The target was the secretion activating protein from Oscillatoriales.

Target sequence: MTQSDENFQIALKFTLKWEGGVGHPEDLGGVVNYGITQATYDTYLKNKGQGSKSVRQITQPEVEEVYYTMYWLPSKADLMVLPLAVVQFDTAVNFSVPGSIEFLQETLGGLTVDGRFGPKSQGVLEQNNNLETAQRYCQGRIDYRYQRVKTNPSQQIFLEGWLRRDRDLLGYVTQLGGGQAPVIDPPKPPNTPKPPNTETPKDSEIMDKLQQAIALLQEVAQSLKQKD

Starting nanobody, numbered sequentially along the chain: EVQLVESGGGVVQPGGSLRLSCAASGFTLSDHKMSWVRQAPGKGPEWVSSIFGEPGYILYADSVKGRFTISRDNSKNTLYLQMNSLRPEDTALYYCAKEFSGRFGEGYSSQGTLVTVSS

All structures and binding effects described here were computed, not measured.

## Mutant 1

The binder substitutions Pro55→Phe and Gly107→Met made predicted binding far weaker than that of the starting design, which remained the current lead. Pro55 had rested against target Val31, and Gly107 had formed a backbone hydrogen bond with target Gln155. The mutant could not be placed reliably on the target. Either larger side chain may have lacked room, but their effects could not be separated.

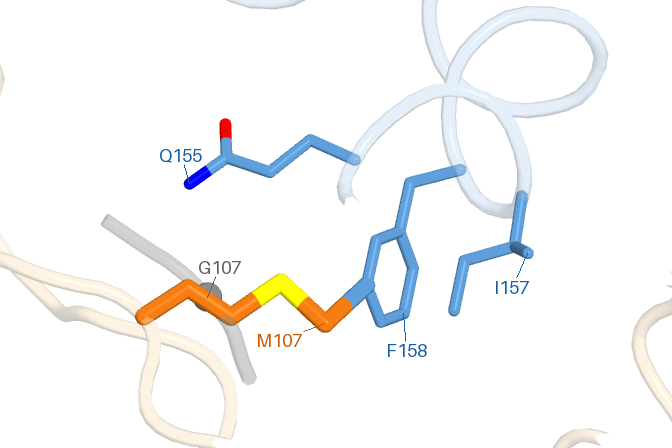
Gly107→Met near target Gln155, Ile157 and Phe158, with the old residue gray, the new one orange and the target's residues blue. Only one of the repeated predictions is pictured each time, with dashes for its possible hydrogen bonds; the text goes by what most predictions agree on, which may be fewer bonds.

## Mutant 2

With Glu54→Ser and Gly107→Ala, the nanobody was predicted to bind worse, and the current lead stood. Glu54 had contacted target Val55 and formed a salt bridge with target Arg56, which a neutral serine cannot do. Alanine added a methyl group where the binder's backbone met target Gln155. Either change could have been costly, but the new contacts were uncertain.

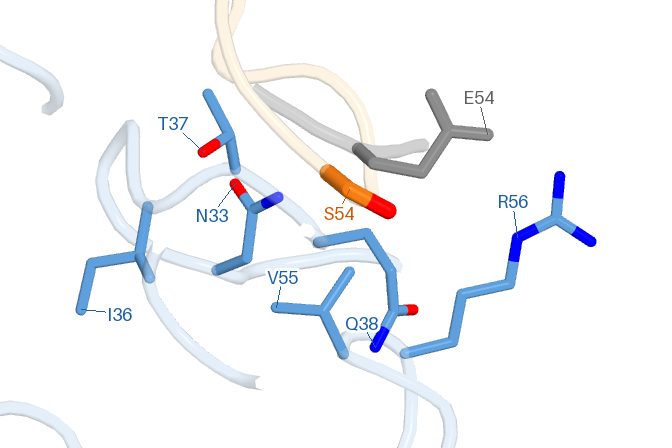
Glu54→Ser, overlaid on the earlier pose, with target Asn33, Val55 and Arg56.

## Mutant 3

Leu59→Tyr with Arg103→Met weakened predicted binding, so neither was kept. Leu59 had only grazed target Lys17 and Trp18. Arg103 had lain against target Phe95, Phe103 and Tyr144, with a backbone hydrogen bond to that tyrosine and a salt bridge to target Glu106. No dependable pose emerged, although the missing charge was a plausible cause: methionine suits aromatic neighbors but cannot form an ion pair.

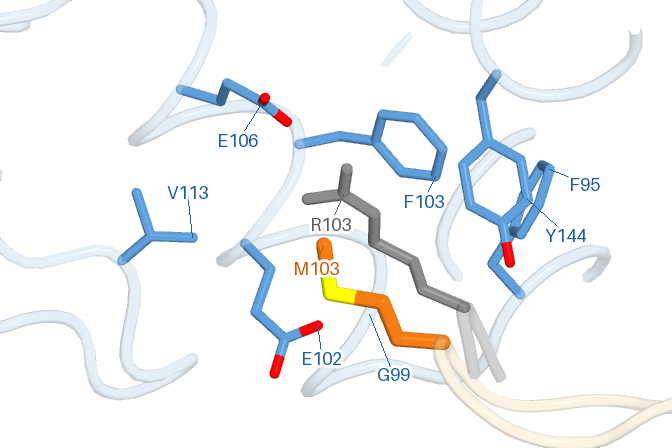
Arg103→Met, superimposed on the earlier pose, among target Phe95, Phe103, Glu106 and Tyr144.

## Mutant 4

The mutant carrying Glu99→Arg and Gly107→Pro was predicted to bind far worse and was set aside. Arginine reversed the charge of a residue that had lain against target Phe158. Proline, which restricts the backbone and lacks an amide hydrogen, replaced the glycine bonded to target Gln155. Both were possible culprits, and the modelled complex was too uncertain to distinguish them.

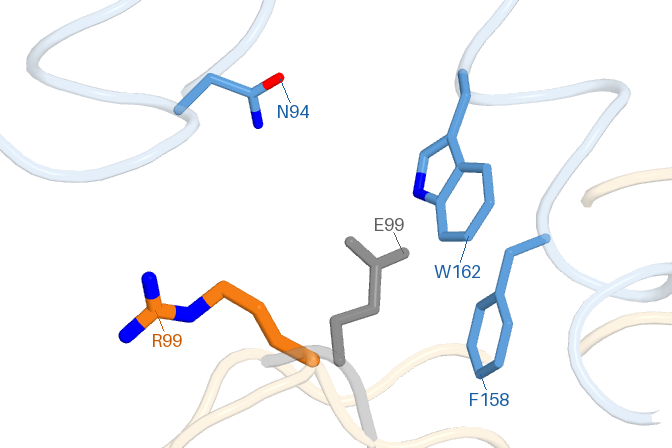
Glu99→Arg, laid onto the earlier pose, with target Asn94, Phe158 and Trp162.

## Mutant 5

Leu59→Val alone left predicted binding about the same, and the current lead kept its leucine. The pose shifted, and the shorter valine lost leucine's faint contact with target Lys17 and Trp18. That contact apparently contributed little.

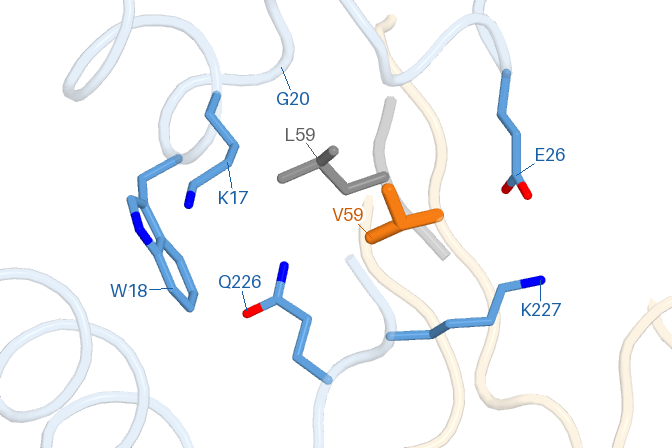
Leu59→Val with target Lys17, Trp18 and Gly20.

## Mutant 6

Predicted binding was far weaker after Gly53→Glu and Tyr57→Met, and both were dropped. Gly53 had brushed target Asn33, Ile36 and Thr37, while Tyr57 had leaned on target Gly20 and Tyr34. The mutant had no well-defined position on the target. Glutamate may have crowded a close approach, or flexible methionine may have been a poor replacement for a flat ring.

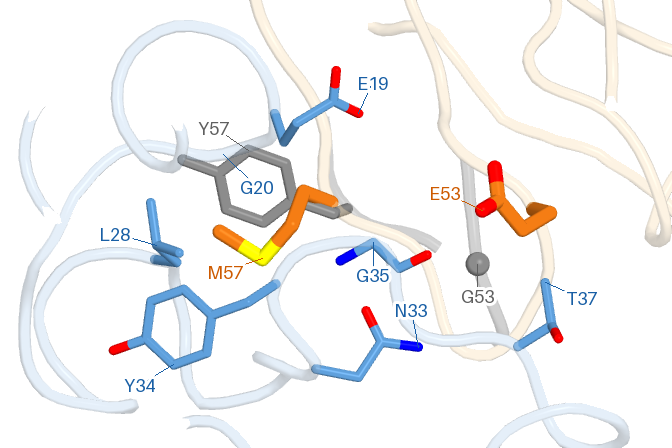
Gly53→Glu and Tyr57→Met, overlaid on the earlier pose, near target Gly20, Asn33, Tyr34 and Thr37.

## Mutant 7

Phe52→Lys gave a nanobody that was predicted to bind better, and it became the current lead. Phenylalanine had packed against target Thr37, whereas lysine formed a salt bridge with target Glu19. A long, positive side chain probably suited this acidic neighbor better than a nonpolar ring. The pose also shifted, and binder Lys33 no longer sat close to the like charge of target Arg165, which may have helped.

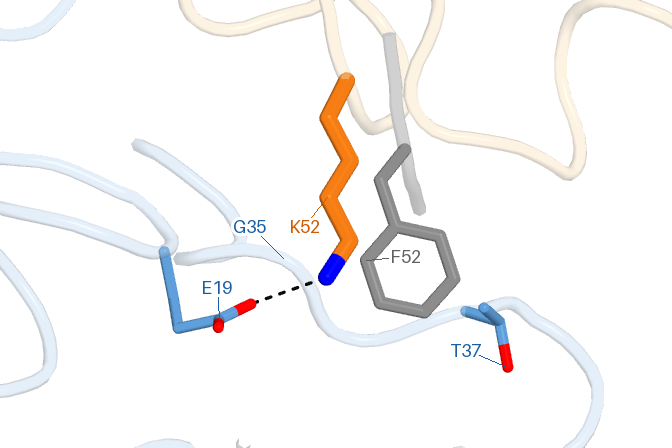
Phe52→Lys with target Glu19, Gly35 and Thr37.

## Mutant 8

Adding Gly56→Met and Arg103→Asn to the new lead weakened predicted binding, and neither was retained. Arg103 had formed salt bridges with target Glu102 and Glu106. The short, neutral asparagine lost both, along with packing against target Gly99 and Phe103, though it still touched target Phe95 and Tyr144.

Met56 found no stable partner where glycine had skimmed target Leu28, and in the shifted pose binder Glu54 lost a backbone hydrogen bond to target Asn33. Removing the arginine seemed the likelier cause, but it was not tested alone.

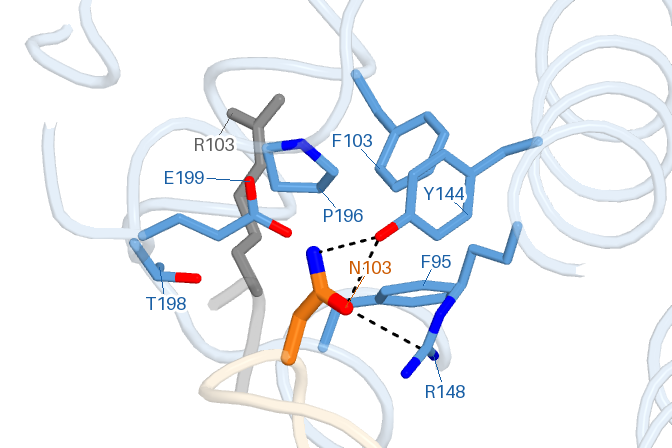
Arg103→Asn with target Phe95, Phe103 and Tyr144.

## Mutant 9

The pair Phe104→Met and Gly105→Met yielded a mutant predicted to bind worse, leaving the current lead unchanged. Position 104 remained in marginal contact with target Tyr144, and position 105 kept its backbone hydrogen bond to target Arg148. As the pose moved, binder Trp47 lost its packing against target Arg164, while binder Tyr57 gained interactions with target Gly20 and Gly21. These mixed changes did not clearly explain the result.

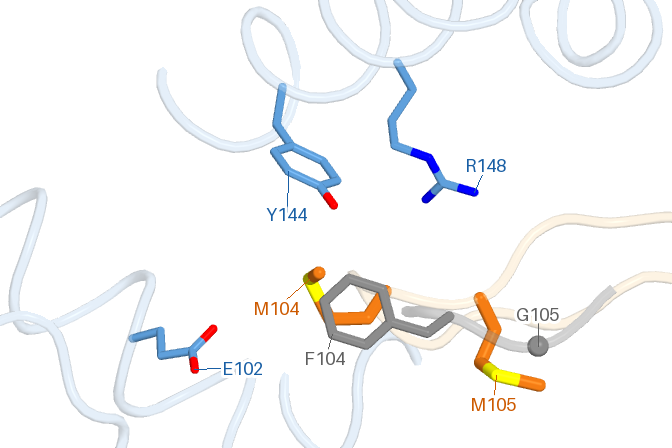
Phe104→Met and Gly105→Met beside target Glu102, Tyr144 and Arg148.

## Mutant 10

Together, Gly102→Phe and Gly107→Leu made predicted binding far weaker and were discarded. Gly102 had shared a backbone-to-backbone hydrogen bond with target Asn94, and Gly107 had bonded to target Gln155. Added bulk may have obstructed one of these close approaches, although there was no trustworthy pose to confirm it.

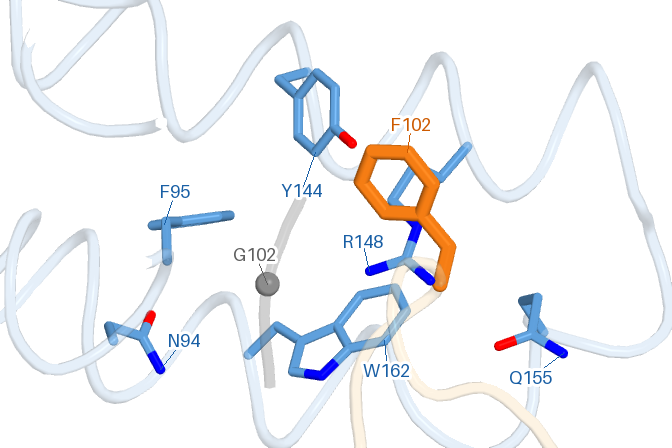
Gly102→Phe, superimposed on the earlier pose, with target Asn94, Phe95, Tyr144 and Arg148.

## Mutant 11

With Glu99→Gln and Arg103→Lys, predicted binding was weaker, so the current lead stayed. Gln99 still lay against target Phe158. Lys103 preserved the aromatic packing and the salt bridge to target Glu106, and added a backbone hydrogen bond with target Phe95, but lost the bridge to target Glu102. Arginine's broad guanidinium group may be better at spanning both glutamates. The charge removed at binder position 99 could also have mattered, as could the shift in pose.

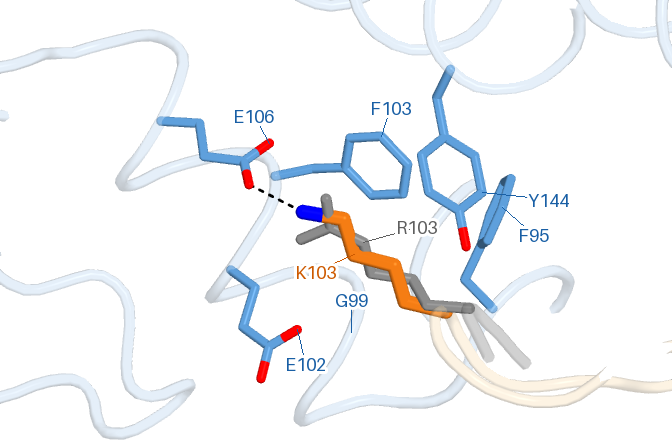
Arg103→Lys among target Phe95, Glu102, Glu106 and Tyr144.

## Mutant 12

The nanobody bearing Pro55→Gly and Gly107→Phe was predicted to bind far worse and was not carried forward. In the current lead, Pro55 rested on target Leu28 and Arg56, and Gly107 bonded to target Gln155. The mutant's placement was unresolved. Glycine may have loosened the loop at position 55, while crowding at position 107 would fit the earlier mutants that replaced that residue.

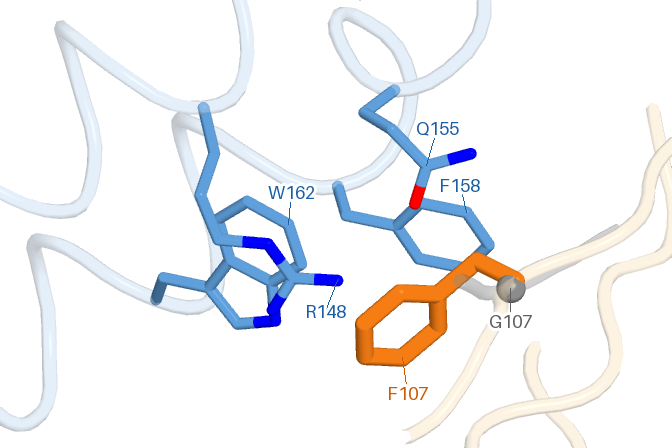
Gly107→Phe, laid onto the earlier pose, with target Arg148, Gln155, Phe158 and Trp162.

## Mutant 13

On its own, Glu99→Val made predicted binding far weaker, and glutamate was retained. Valine still packed against target Phe158. In the shifted pose, binder Glu106 lost packing against target Asn152, and binder Arg103 gained it against target Glu102. These modest changes did not account for so large an effect. Glutamate's length or charge may have mattered, or valine's branching may have strained the loop.

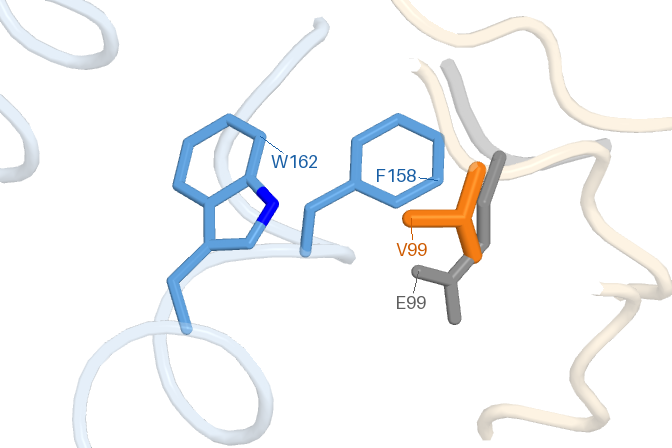
Glu99→Val with target Phe158 and Trp162.

## Mutant 14

Ile58→Ala with Phe104→Gly strengthened predicted binding, and both entered the current lead. Position 58 had no consistent target contact before or after. Phe104 had only brushed target Glu102 and Tyr144, whereas Gly104 formed a backbone hydrogen bond to that tyrosine. As the pose adjusted, binder Arg103 gave up its own bond to the tyrosine and packed against target Glu102, and binder Glu106 lost packing against target Asn152. Glycine may have let the loop settle more comfortably, though a contribution from Ala58 could not be excluded.

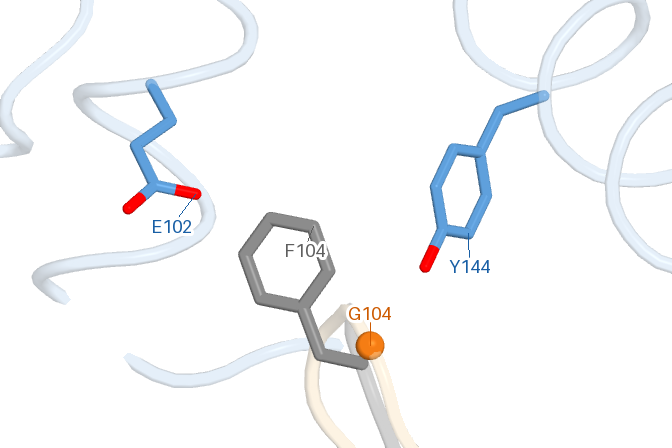
Phe104→Gly beside target Glu102 and Tyr144.

## Mutant 15

After Leu29→Val and Gly102→His, the nanobody was predicted to bind better, and it replaced the current lead. Neither residue at position 29 engaged the target steadily. Gly102 had by now made only light contacts, and His102 merely grazed target Phe95 and Ser96. The benefit may have been indirect: in the shifted pose, binder Glu99 gained a hydrogen bond to target Trp162, and binder Phe100 settled against target Asn94 and Phe95. Neither substitution could be credited alone.

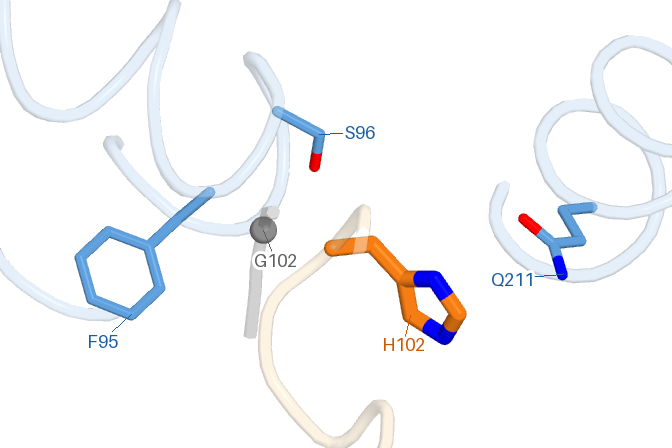
Gly102→His near target Phe95 and Ser96, with the old binder overlaid on the new pose.

## The resulting design

Mutant 15 was the best of the series and was predicted to bind far better than the starting nanobody. It carried Leu29→Val, Phe52→Lys, Ile58→Ala, Gly102→His and Phe104→Gly.

Final sequence: EVQLVESGGGVVQPGGSLRLSCAASGFTVSDHKMSWVRQAPGKGPEWVSSIKGEPGYALYADSVKGRFTISRDNSKNTLYLQMNSLRPEDTALYYCAKEFSHRGGEGYSSQGTLVTVSS

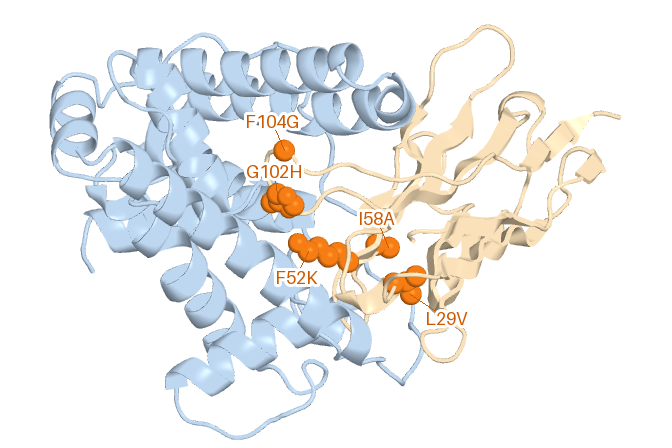
The whole final complex, with the target pale blue, the binder pale orange and the side chains that differ from the start as orange spheres.

## What the predictions favored

The predictions favored binder charges that complemented the target's. Lys52 opposite target Glu19 had the support of a single substitution. Paired substitutions suggested keeping Glu54 opposite target Arg56, and Arg103 for its ability to lie along target Phe95, Phe103 and Tyr144 while reaching target Glu102 and Glu106. Binder position 99, beside target Phe158 and Trp162, strongly preferred glutamate to valine.

Glycine was favored at binder positions 104, 105 and 107, where the backbone bonded to target Tyr144, Arg148 and Gln155, respectively, although none was varied alone. Binder Tyr57 and Phe100 supplied aromatic packing, and the untested Val37, Pro45, Trp47 and Ala97 provided nonpolar contacts along the target's helical stretch from Gln156 to Arg164.

The predictions argued against replacing binder Gly107, shortening or neutralizing Arg103, and combining glutamate at position 53 with loss of the ring at 57. Not every glycine had to stay, since position 102 accepted histidine, but every mutant with a side chain at position 107 was predicted to bind worse.